# Tuning an antibody Fv against a replication termination protein

The target is the replication termination protein of Bacillus vallismortis, one of a family of DNA-binding proteins that halt replication forks.

Target sequence: MKEEKRSSTGFLVKQRAFLKLYMITMTEQERLYGLKLLEVLRSEFKEIGFKPNHTEVYRSLHELLDDGILKQIKVKKEGAKLQEVVLYQFKDYEAAKLYKKQLKVELDRCKKLIEKALSDNF

Starting Fv: VH: QVQLVQSGAEVKKPGASVKVSCKAFGYTFTDSYIHWVRQAPGQGLEWVGWILVGLGLTKYAQKFQGRVTMTRDTSISTAYMELSRLRSDDTAVYYCARIRVGNPYHYMDVWGQGTMVTVSS VL: DIQMTQSPSSVSASVGDRVTIACRASQDITNNLNWYQQRPGKAPQLLIYAASKLHSGVPSRFSGSGSGTDFTLTINSLQPEDFATYYCQQSDLDPITFGGGTKLEIK

Folding the sequences together gives this model.
């Protein structure tokens, strides 16, 4: 019996699921590219103190590729002769939409839990 | 009104270069890819490459590697395709076409009117 | 590279007819297929994206179907303005490739 078949009814959303959400959104915006993905994600959350580590970022991205949600292509920066970077695009956008829809339900639950705790105790 | 307007027809000799322009109107130019697609007389469509305008990323078809350069000037909302070492079989209508950033299906929804490039001795 | 094969290369039909144009990919492209219409002397125009989704402003007599390797464009009740060349195009893998085209002519 594997955990990946269960619906998420835990206390909070797992870090990988959260990171995948951001990666899908960044792909929609054509911003998921290059070697500095970790730095970009860390910058996104800097003011609230969340610092995703390399392992979780790489695993999140790898899972989106393995699940056939994203694909990668090698591209060149304008004017650069030797430097190639990787751009990520959707391979299966319908799967990406489904993922976001399912995660939104979990995020809404987490929001209610946090709001209740703050209201009841502070 | 969203549109792409291309530079006028060009006649070139073999060995020369040509630079075709594609000016964007009615939308945020940096929120797009510009694709270049050509069509030889009486023939089908052939992809040359694209530029992702906001990031300046390019991808070229293998056939054109080393002969094509795609650039843009965001201050005037204009993309360029330069093809060097022209041959007679480069004679074609060259189209620019847009894919919007945020379009996950990557279809070309707006096309320029085309630029005829004739290569003859 | 993914080869896109269109059939037939041309078809003659009358106003009011139903026409079906086939497009086959050399490998599985899921639903990453677009259809374009090109009238003589004009730039192509998008008709169908993601195999079956109708682009805004395209008449409902156009429909697309298929997934994987086999795709179909159907035009119901042909109108005079539908006589043009039709291209399929895959967006699954670079380089982007087009079918050879299907010329639809008045019988």
């Amino acid at each position: 019996m594997k955990e990946e078949k269960r619906s998420s009814t835990g206390f909070l959303v797992k870090q990988r699921a959260f990171l995948k959400l951001y990666m899908i959104t960044m792909t929609e915006q054509e911003r998921l590219y290059g070697l500095k993905l970790l730095e970009v994600l860390r910058s996104e959350f800097k003011e609230i103190g969340f610092k995703p580590n390399h392992t979780e970022v790489y695993r999140s991205l790898h899972e989106l590729l393995d699940d056939g949600i994203l694909k990668q292509i090698k591209v060149k920066k304008e004017g650069a002769k030797l430097q190639e970077v990787v751009l990520y695009q959707f391979k299966d956008y319908e799967a990406a939409k489904l993922y976001k829809k399912q995660l939104k339900v979990e995020l809404d639950r987490c929001k209610k839990l946090i709001e209740k705790a703050l209201s009841d105790n502070f | 009104q969203v549109q792409l307007v291309q530079s006028g027809a060009e006649v070139k000799k073999p060995g020369a270069s040509v630079k075709v322009s594609c000016k964007a109107f009615g939308y945020t130019f940096t929120d797009s890819y510009i694709h270049w697609v050509r069509q030889a007389p009486g023939q089908g469509l052939e992809w040359v490459g694209w530029i992702l305008v906001g990031l300046g990323l390019t991808k070229y078809a293998q056939k054109f590697q080393g002969r094509v350069t795609m650039t843009r000037d965001t201050s005037i909302s204009t993309a360029y395709m330069e093809l060097s070492r022209l041959r007679s079989d480069d004679t074609a209508v060259y189209y620019c076409a847009r894919i919007r950033v945020g379009n996950p299906y990557h279809y070309m929804d707006v096309w320029g009117q085309g630029t005829m490039v004739t290569v003859s001795s | 590279d993914i080869q896109m094969t269109q059939s037939p290369s041309s078809v003659s039909a009358s106003v009011g007819d139903r026409v079906t144009i086939a497009c086959r990919a050399s490998q599985d492209i899921t639903n990453n297929l677009n259809w374009y219409q090109q009238r003589p002397g004009k730039a192509p125009q998008l008709l169908i994206y993601a195999a079956s989704k109708l682009h805004s402003g395209v008449p409902s007599r156009f429909s697309g179907s298929g997934s994987g390797t086999d795709f179909t464009l159907t035009i119901n009740s042909l109108q005079p303005e539908d006589f043009a060349t039709y291209y399929c195009q895959q967006s699954d893998l670079d380089p982007i490739t087009f079918g050879g085209g299907t010329k639809l002519e008045i019988k």

Numbering is sequential along each chain, and binder residues are labelled VH or VL. The site centres on target strands that present I73, V75 and L87 to CDR-H2, with target Y33 alongside and backbone available for pairing from K76 to E78. CDR-H3 reaches from target E28, Q29 and E30 to the helix bearing Y93 and E94, while VL meets target K71 and K91.

All structures and changes in binding described here come from computation, not measurement. Each trial modifies the baseline, the best design so far.

## Trial 1: VL T30->S

Scored against the target, VL T30->S gives no predicted change in affinity. This CDR-L1 threonine only grazes target K91, and serine only grazes target D92, so the missing methyl group probably has little to contribute. The starting design remains the baseline.

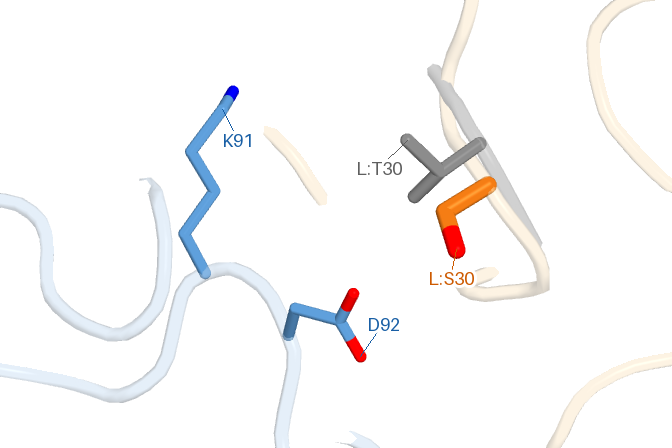
VL T30->S beside target K91 and D92, with the old side chain gray, the new one orange and target residues blue. In every panel, a dashed line is a polar contact in that particular model; the description keeps to bonds found in a majority of the models.

## Trial 2: VH L52->V, VH L57->V and VL T30->W

Checked in silico, VH L52->V and L57->V with VL T30->W look like a downgrade. VH V52 no longer rests against target E30. VH V57 keeps its neighbours, but hydrogen bonds from VH L55 to target K77 and from the VH T58 side chain to target K76 disappear. Shortening the leucines may loosen CDR-H2, although VL W30, now against target K91 and D92, could share the blame. None is kept.

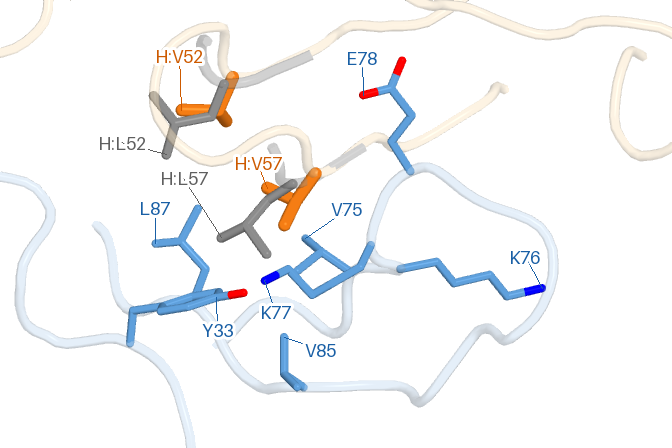
VH L52->V and L57->V with target Y33, V75 to E78, V85 and L87.

## Trial 3: VH P104->G

Once VH P104->G is in place, the Fv is predicted to bind far more tightly. The proline in CDR-H3 lies against target F90 and Y93, whereas glycine merely skims them and E28. Next door, VH Y105 gains a hydrogen bond to target K97, but that also appears in trial 1 without benefit, so the contacts alone do not explain the gain. My inference is that glycine allows a loop conformation that the proline ring forbids. This becomes the baseline.

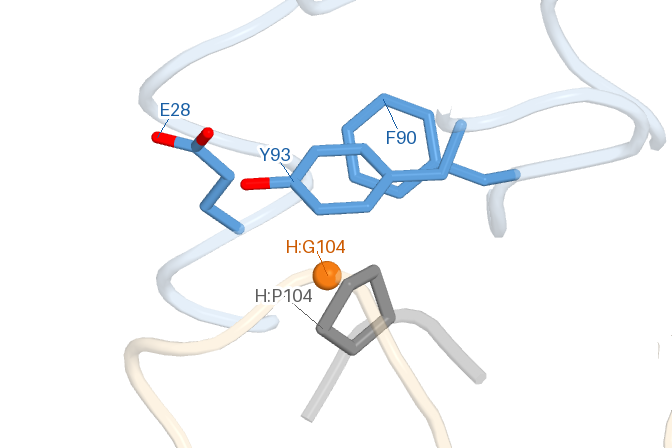
VH P104->G with target E28, F90 and Y93.

## Trial 4: VH Y33->L, T58->I and G104->P

Following VH Y33->L, T58->I and G104->P, modelled binding is greatly reduced. In CDR-H1, leucine cannot make the tyrosine's hydrogen bonds to target E30 and Q89. VH I58 exchanges a side-chain hydrogen bond for packing, and VH P104 returns to target F90 and Y93. Reversing trial 3 is the likeliest cause, though the mutations are not separated here. The baseline stands.

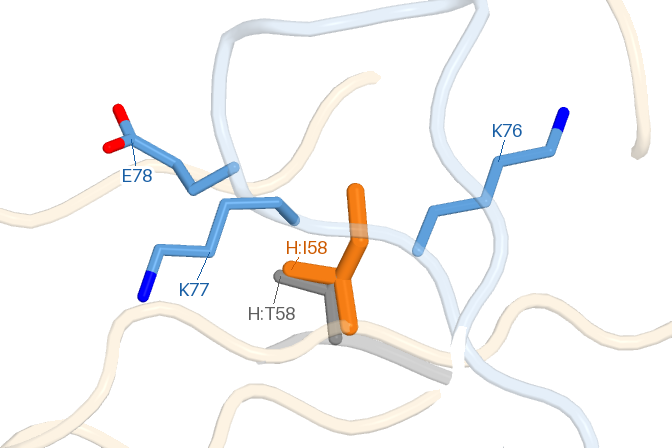
VH T58->I with target K76, K77 and E78.

## Trial 5: VH V101->L, VH G102->M and VL I96->V

Should VH V101->L, VH G102->M and VL I96->V be made, recognition is expected to deteriorate. VH L101 holds target E30 but gives up Q29, which VH M102 takes over while keeping its backbone bond to target E28. VL position 96 has no steady contact either way. VH H106 loses its packing against target Q89, and VL D92 its salt bridge to target K91, so extra bulk in CDR-H3 may shift the fit. All three are dropped.

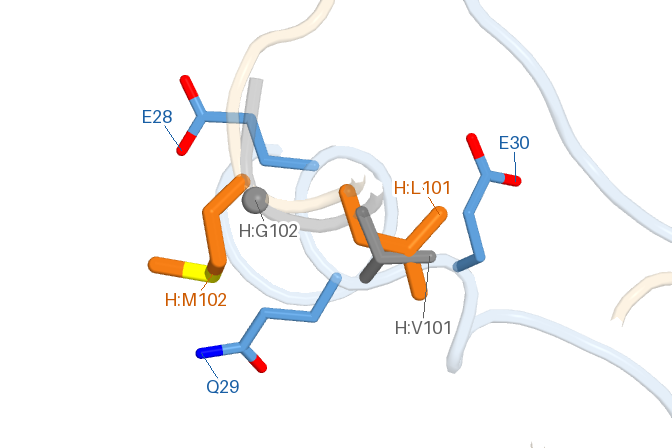
VH V101->L and G102->M with target E28, Q29 and E30.

## Trial 6: VH G56->D

Carrying VH G56->D, the Fv is predicted to bind much as before. The CDR-H2 glycine pairs its backbone with that of target E78, while aspartate simply leans on that residue. Gains elsewhere, including a salt bridge from VL K53 to target E94, may offset the lost bond. Glycine stays.

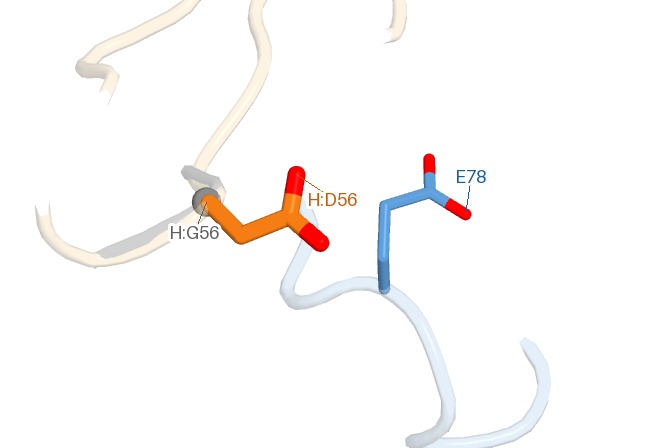
VH G56->D beside target E78.

## Trial 7: VH L55->H, VH L57->F and VL T30->I

The variant with VH L55->H, VH L57->F and VL T30->I shows a gain in computed affinity. VH H55 retains the leucine's contacts with target Y33 and K77 and adds a hydrogen bond to the target E30 backbone. VH F57 still covers target Y33, V75 and K77, and its larger ring reaches V85. VL I30 settles against target K91 and D92. Each change is plausibly useful, but none can be credited alone. All three enter the baseline.

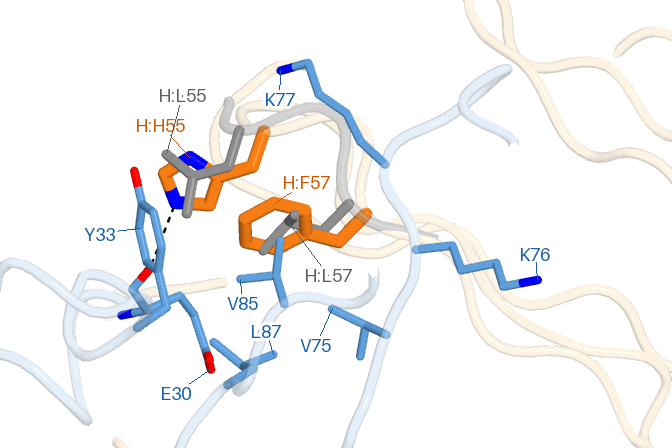
VH L55->H and L57->F with target E30, Y33, V75 to K77, V85 and L87.

## Trial 8: VH Y33->S

In silico, VH Y33->S looks like a wash. Serine loses the tyrosine's hydrogen bonds to target E30 and Q89 and makes no lasting contact of its own. Meanwhile, VH W50 regains target L87 and VH R72 engages target E78 more fully. Either these compensate, or the tyrosine's bonds are worth little more than bonds to water. Their loss therefore seems a poor explanation for trial 4. The baseline keeps tyrosine.

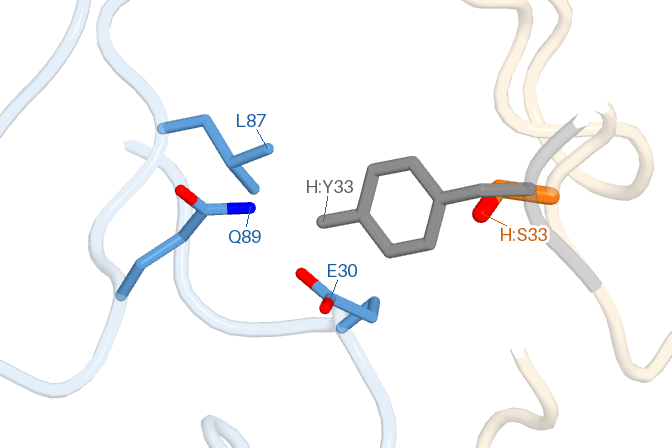
VH Y33->S with target E30, L87 and Q89.

## Trial 9: VH F57->E

Once VH F57->E is in place, the Fv is predicted to bind far more loosely. The ring that covers target Y33, V75, K77 and V85 is gone, and the complex can no longer be modelled reliably, so I would not interpret any new contacts. Burying a carboxylate against this largely nonpolar patch is probably costly, even with a lysine nearby. Phenylalanine stays.

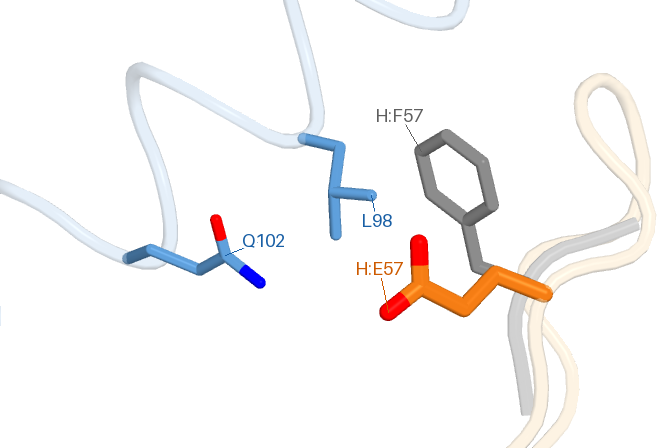
VH F57->E with target L98 and Q102, the old binder superposed on the new pose.

## Trial 10: VH G56->Q, VH F57->V and VL N32->Q

Following VH G56->Q, VH F57->V and VL N32->Q, predicted binding is reduced. VH Q56 adds a hydrogen bond to target E78, but the salt bridge from VH R72 to that glutamate goes. VL Q32 preserves the bond to the target K91 backbone. VH V57 loses target Y33 and V85. Both variants with valine here fare worse, suggesting it is too small, though neither tests it alone. Nothing is carried forward.

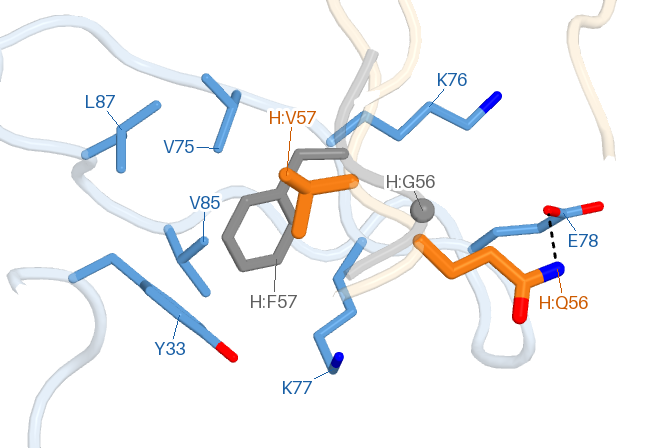
VH G56->Q and F57->V with target Y33, V75 to E78, V85 and L87.

## Trial 11: VH V101->I, G104->P and H106->K

Should VH V101->I, G104->P and H106->K be made, recognition is expected to deteriorate sharply. Locally, things look reasonable: VH I101 keeps target Q29 and E30, and VH K106 turns a hydrogen bond with target E30 into a salt bridge. But with proline back against target F90 and Y93, VH Y105 loses its packing on target E94 and its bond to K97. Proline is the mutation shared with trial 4, which strengthens the suspicion against it. The baseline is unchanged.

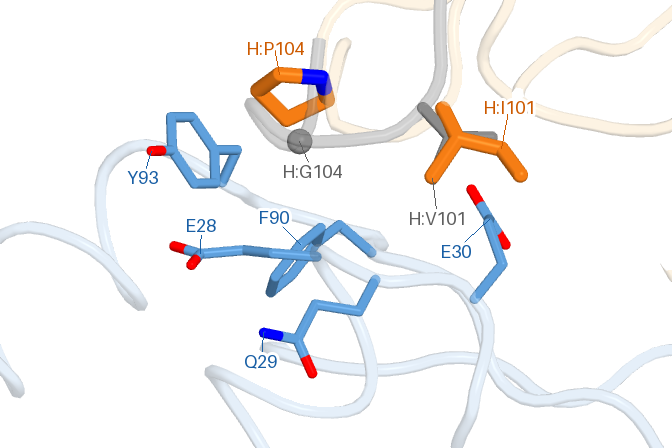
VH V101->I and G104->P with target E28 to E30, F90 and Y93.

## Trial 12: VL I96->P

With VL I96->P, the modelled Fv binds about as readily as before. Neither residue at this CDR-L3 position touches the target consistently, which may explain why even proline is tolerated. The baseline does not move.

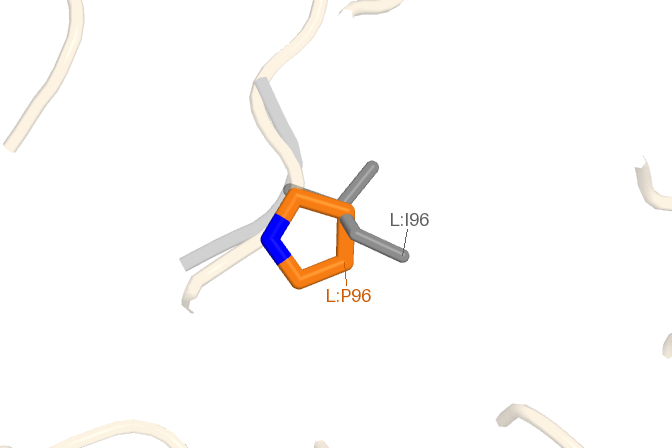
VL I96->P, with no target residue near enough to draw.

## Trial 13: VH H55->I, T58->I and G102->N

Scored together, VH H55->I, T58->I and G102->N give no change in predicted affinity. VH I55 stays against target Y33 but loses the bonds to target E30 and K77, suggesting that these are dispensable. VH I58 and N102 keep their backbone pairing with target K76 and E28, respectively, an interaction that many side chains can support. None is kept.

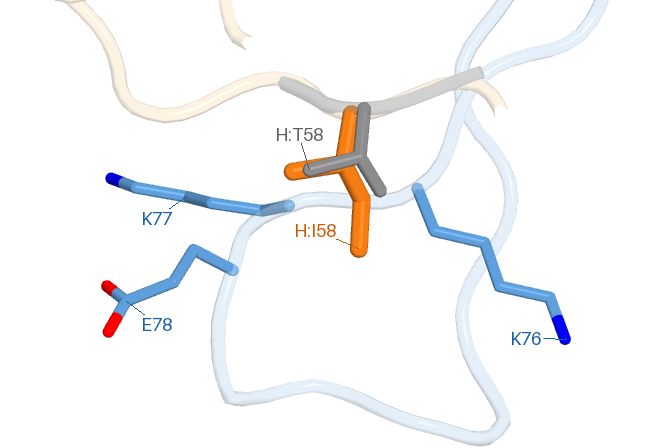
VH T58->I alongside target K76, K77 and E78.

## Trial 14: VH Y107->F, VL P95->G and VL I96->P

Checked in silico, VH Y107->F with VL P95->G and I96->P looks like a slight upgrade. None of these positions holds a steady target contact before or after, so the effect is presumably indirect, through the shapes of CDR-H3 and CDR-L3. VH N103 now rests on target Y93, VL N31 hydrogen-bonds to target E94, and VL D92 moves its salt bridge from target K91 to K71. Against that, VH H106 loses its bond to target E30. All three mutations join the baseline.

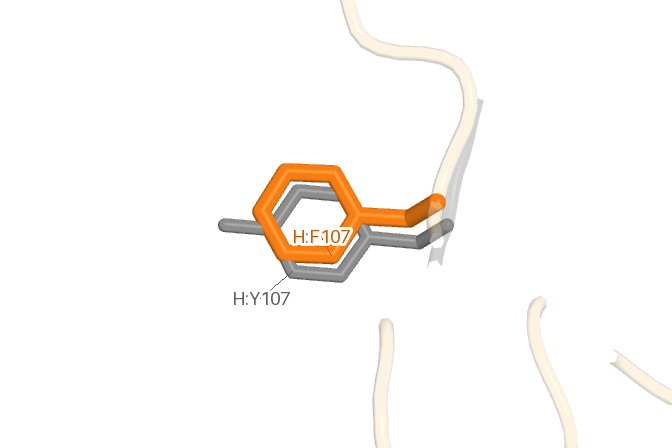
VH Y107->F, with no target residue close enough to show.

## Trial 15: VH T58->I

Once VH T58->I is introduced alone, the Fv is expected to bind as before. The hydroxyl's bond to the target K76 backbone gives way to packing against target K76 and E78, while the main-chain pairing survives. That looks like an even trade, and it argues against this mutation causing the loss in trial 4. Threonine stays.

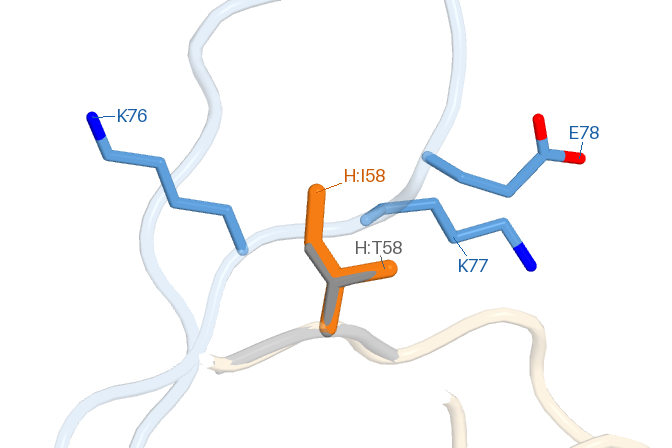
VH T58->I next to target K76, K77 and E78.

## Trial 16: VH V101->A, N103->T and H106->E

Following VH V101->A, N103->T and H106->E, computed binding is reduced. Alanine gives up the valine's packing against target Q29 and E30. VH T103 replaces packing on target Y93 with a backbone hydrogen bond, while VH G104 loses its own bond to that tyrosine. VH E106 brings a negative charge close to target E30. Lost packing and repulsion could both contribute, and the set is dropped.

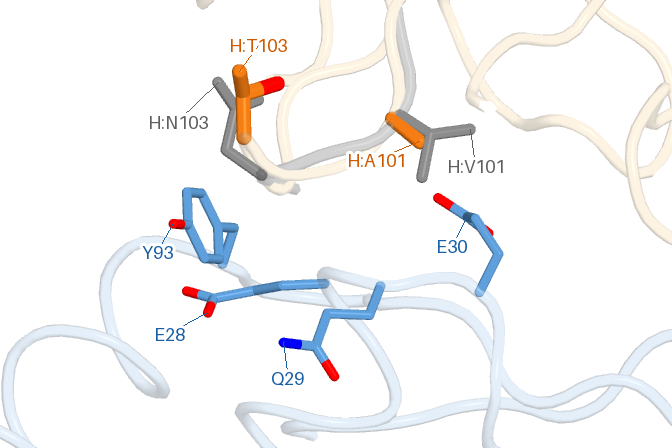
VH V101->A and N103->T with target E28 to E30 and Y93.

## Trial 17: VH H55->R

Should VH H55->R be made, recognition is predicted to continue unaltered. Like histidine, arginine lies against target Y33 and bonds to the target E30 backbone. It loses the bond to target K77 and approaches the positive charge of target R31, apparently at little net cost. Histidine stays.

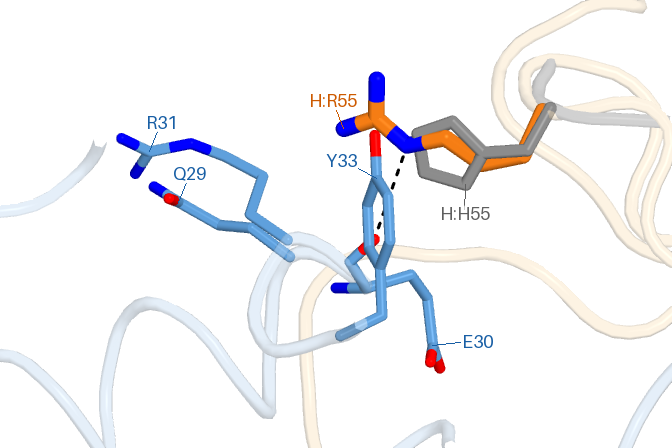
VH H55->R with target Q29, E30, R31 and Y33.

## The resulting design

The best design is the baseline set in trial 14. It carries VH L55->H, L57->F, P104->G and Y107->F, with VL T30->I, P95->G and I96->P. It is predicted to bind far better than the starting Fv, and its interface is modelled with confidence.

Final Fv: VH: QVQLVQSGAEVKKPGASVKVSCKAFGYTFTDSYIHWVRQAPGQGLEWVGWILVGHGFTKYAQKFQGRVTMTRDTSISTAYMELSRLRSDDTAVYYCARIRVGNGYHFMDVWGQGTMVTVSS VL: DIQMTQSPSSVSASVGDRVTIACRASQDIINNLNWYQQRPGKAPQLLIYAASKLHSGVPSRFSGSGSGTDFTLTINSLQPEDFATYYCQQSDLDGPTFGGGTKLEIK

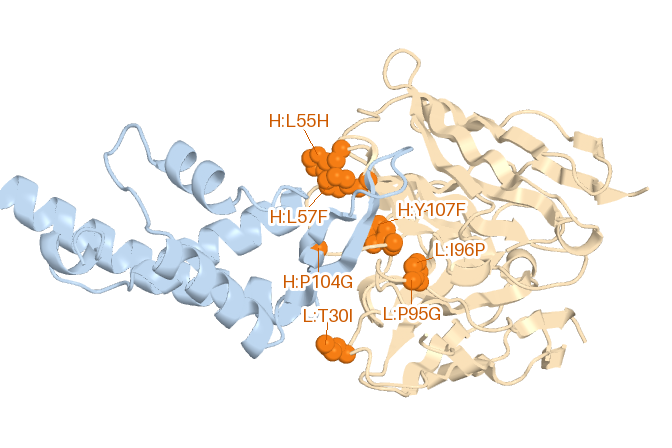
The whole final complex, with the target pale blue, the binder pale orange and side chains that differ from the start as orange spheres.

## What this target wants from a binder

Over the target strands, the predictions favor nonpolar cover combined with backbone pairing. VH W50 covers target I73 and V75, and VH position 57 does best with a large hydrophobic residue, with phenylalanine reaching from target Y33 to V85. VH positions 56 and 58 pair with the target backbone and tolerate some side-chain variation. VH position 55 is also permissive, with every residue tried lying against target Y33.

In CDR-H3, the clearest preference is for glycine over proline at VH position 104. Around it, the favored arrangement has VH V101 against target Q29 and E30, the VH G102 backbone bonded to target E28, and VH Y105 offering a ring and hydrogen bonds to target Y93, E94 and K97. At the rim, VL I30 packs against target K91 and D92, and the acidic VL D92 pairs with target K71, though their individual worth is untested.

Above all, the predictions argue against proline at VH position 104 and glutamate at VH position 57. Combined mutations also cast doubt on valine at VH position 57, on resizing VH V101, and on an acid at VH position 106 facing target E30. A visible contact is only a rough guide to value here: the hydrogen bonds of VH Y33 can go without predicted cost, while the one large gain comes from removing a side chain that sits against the target.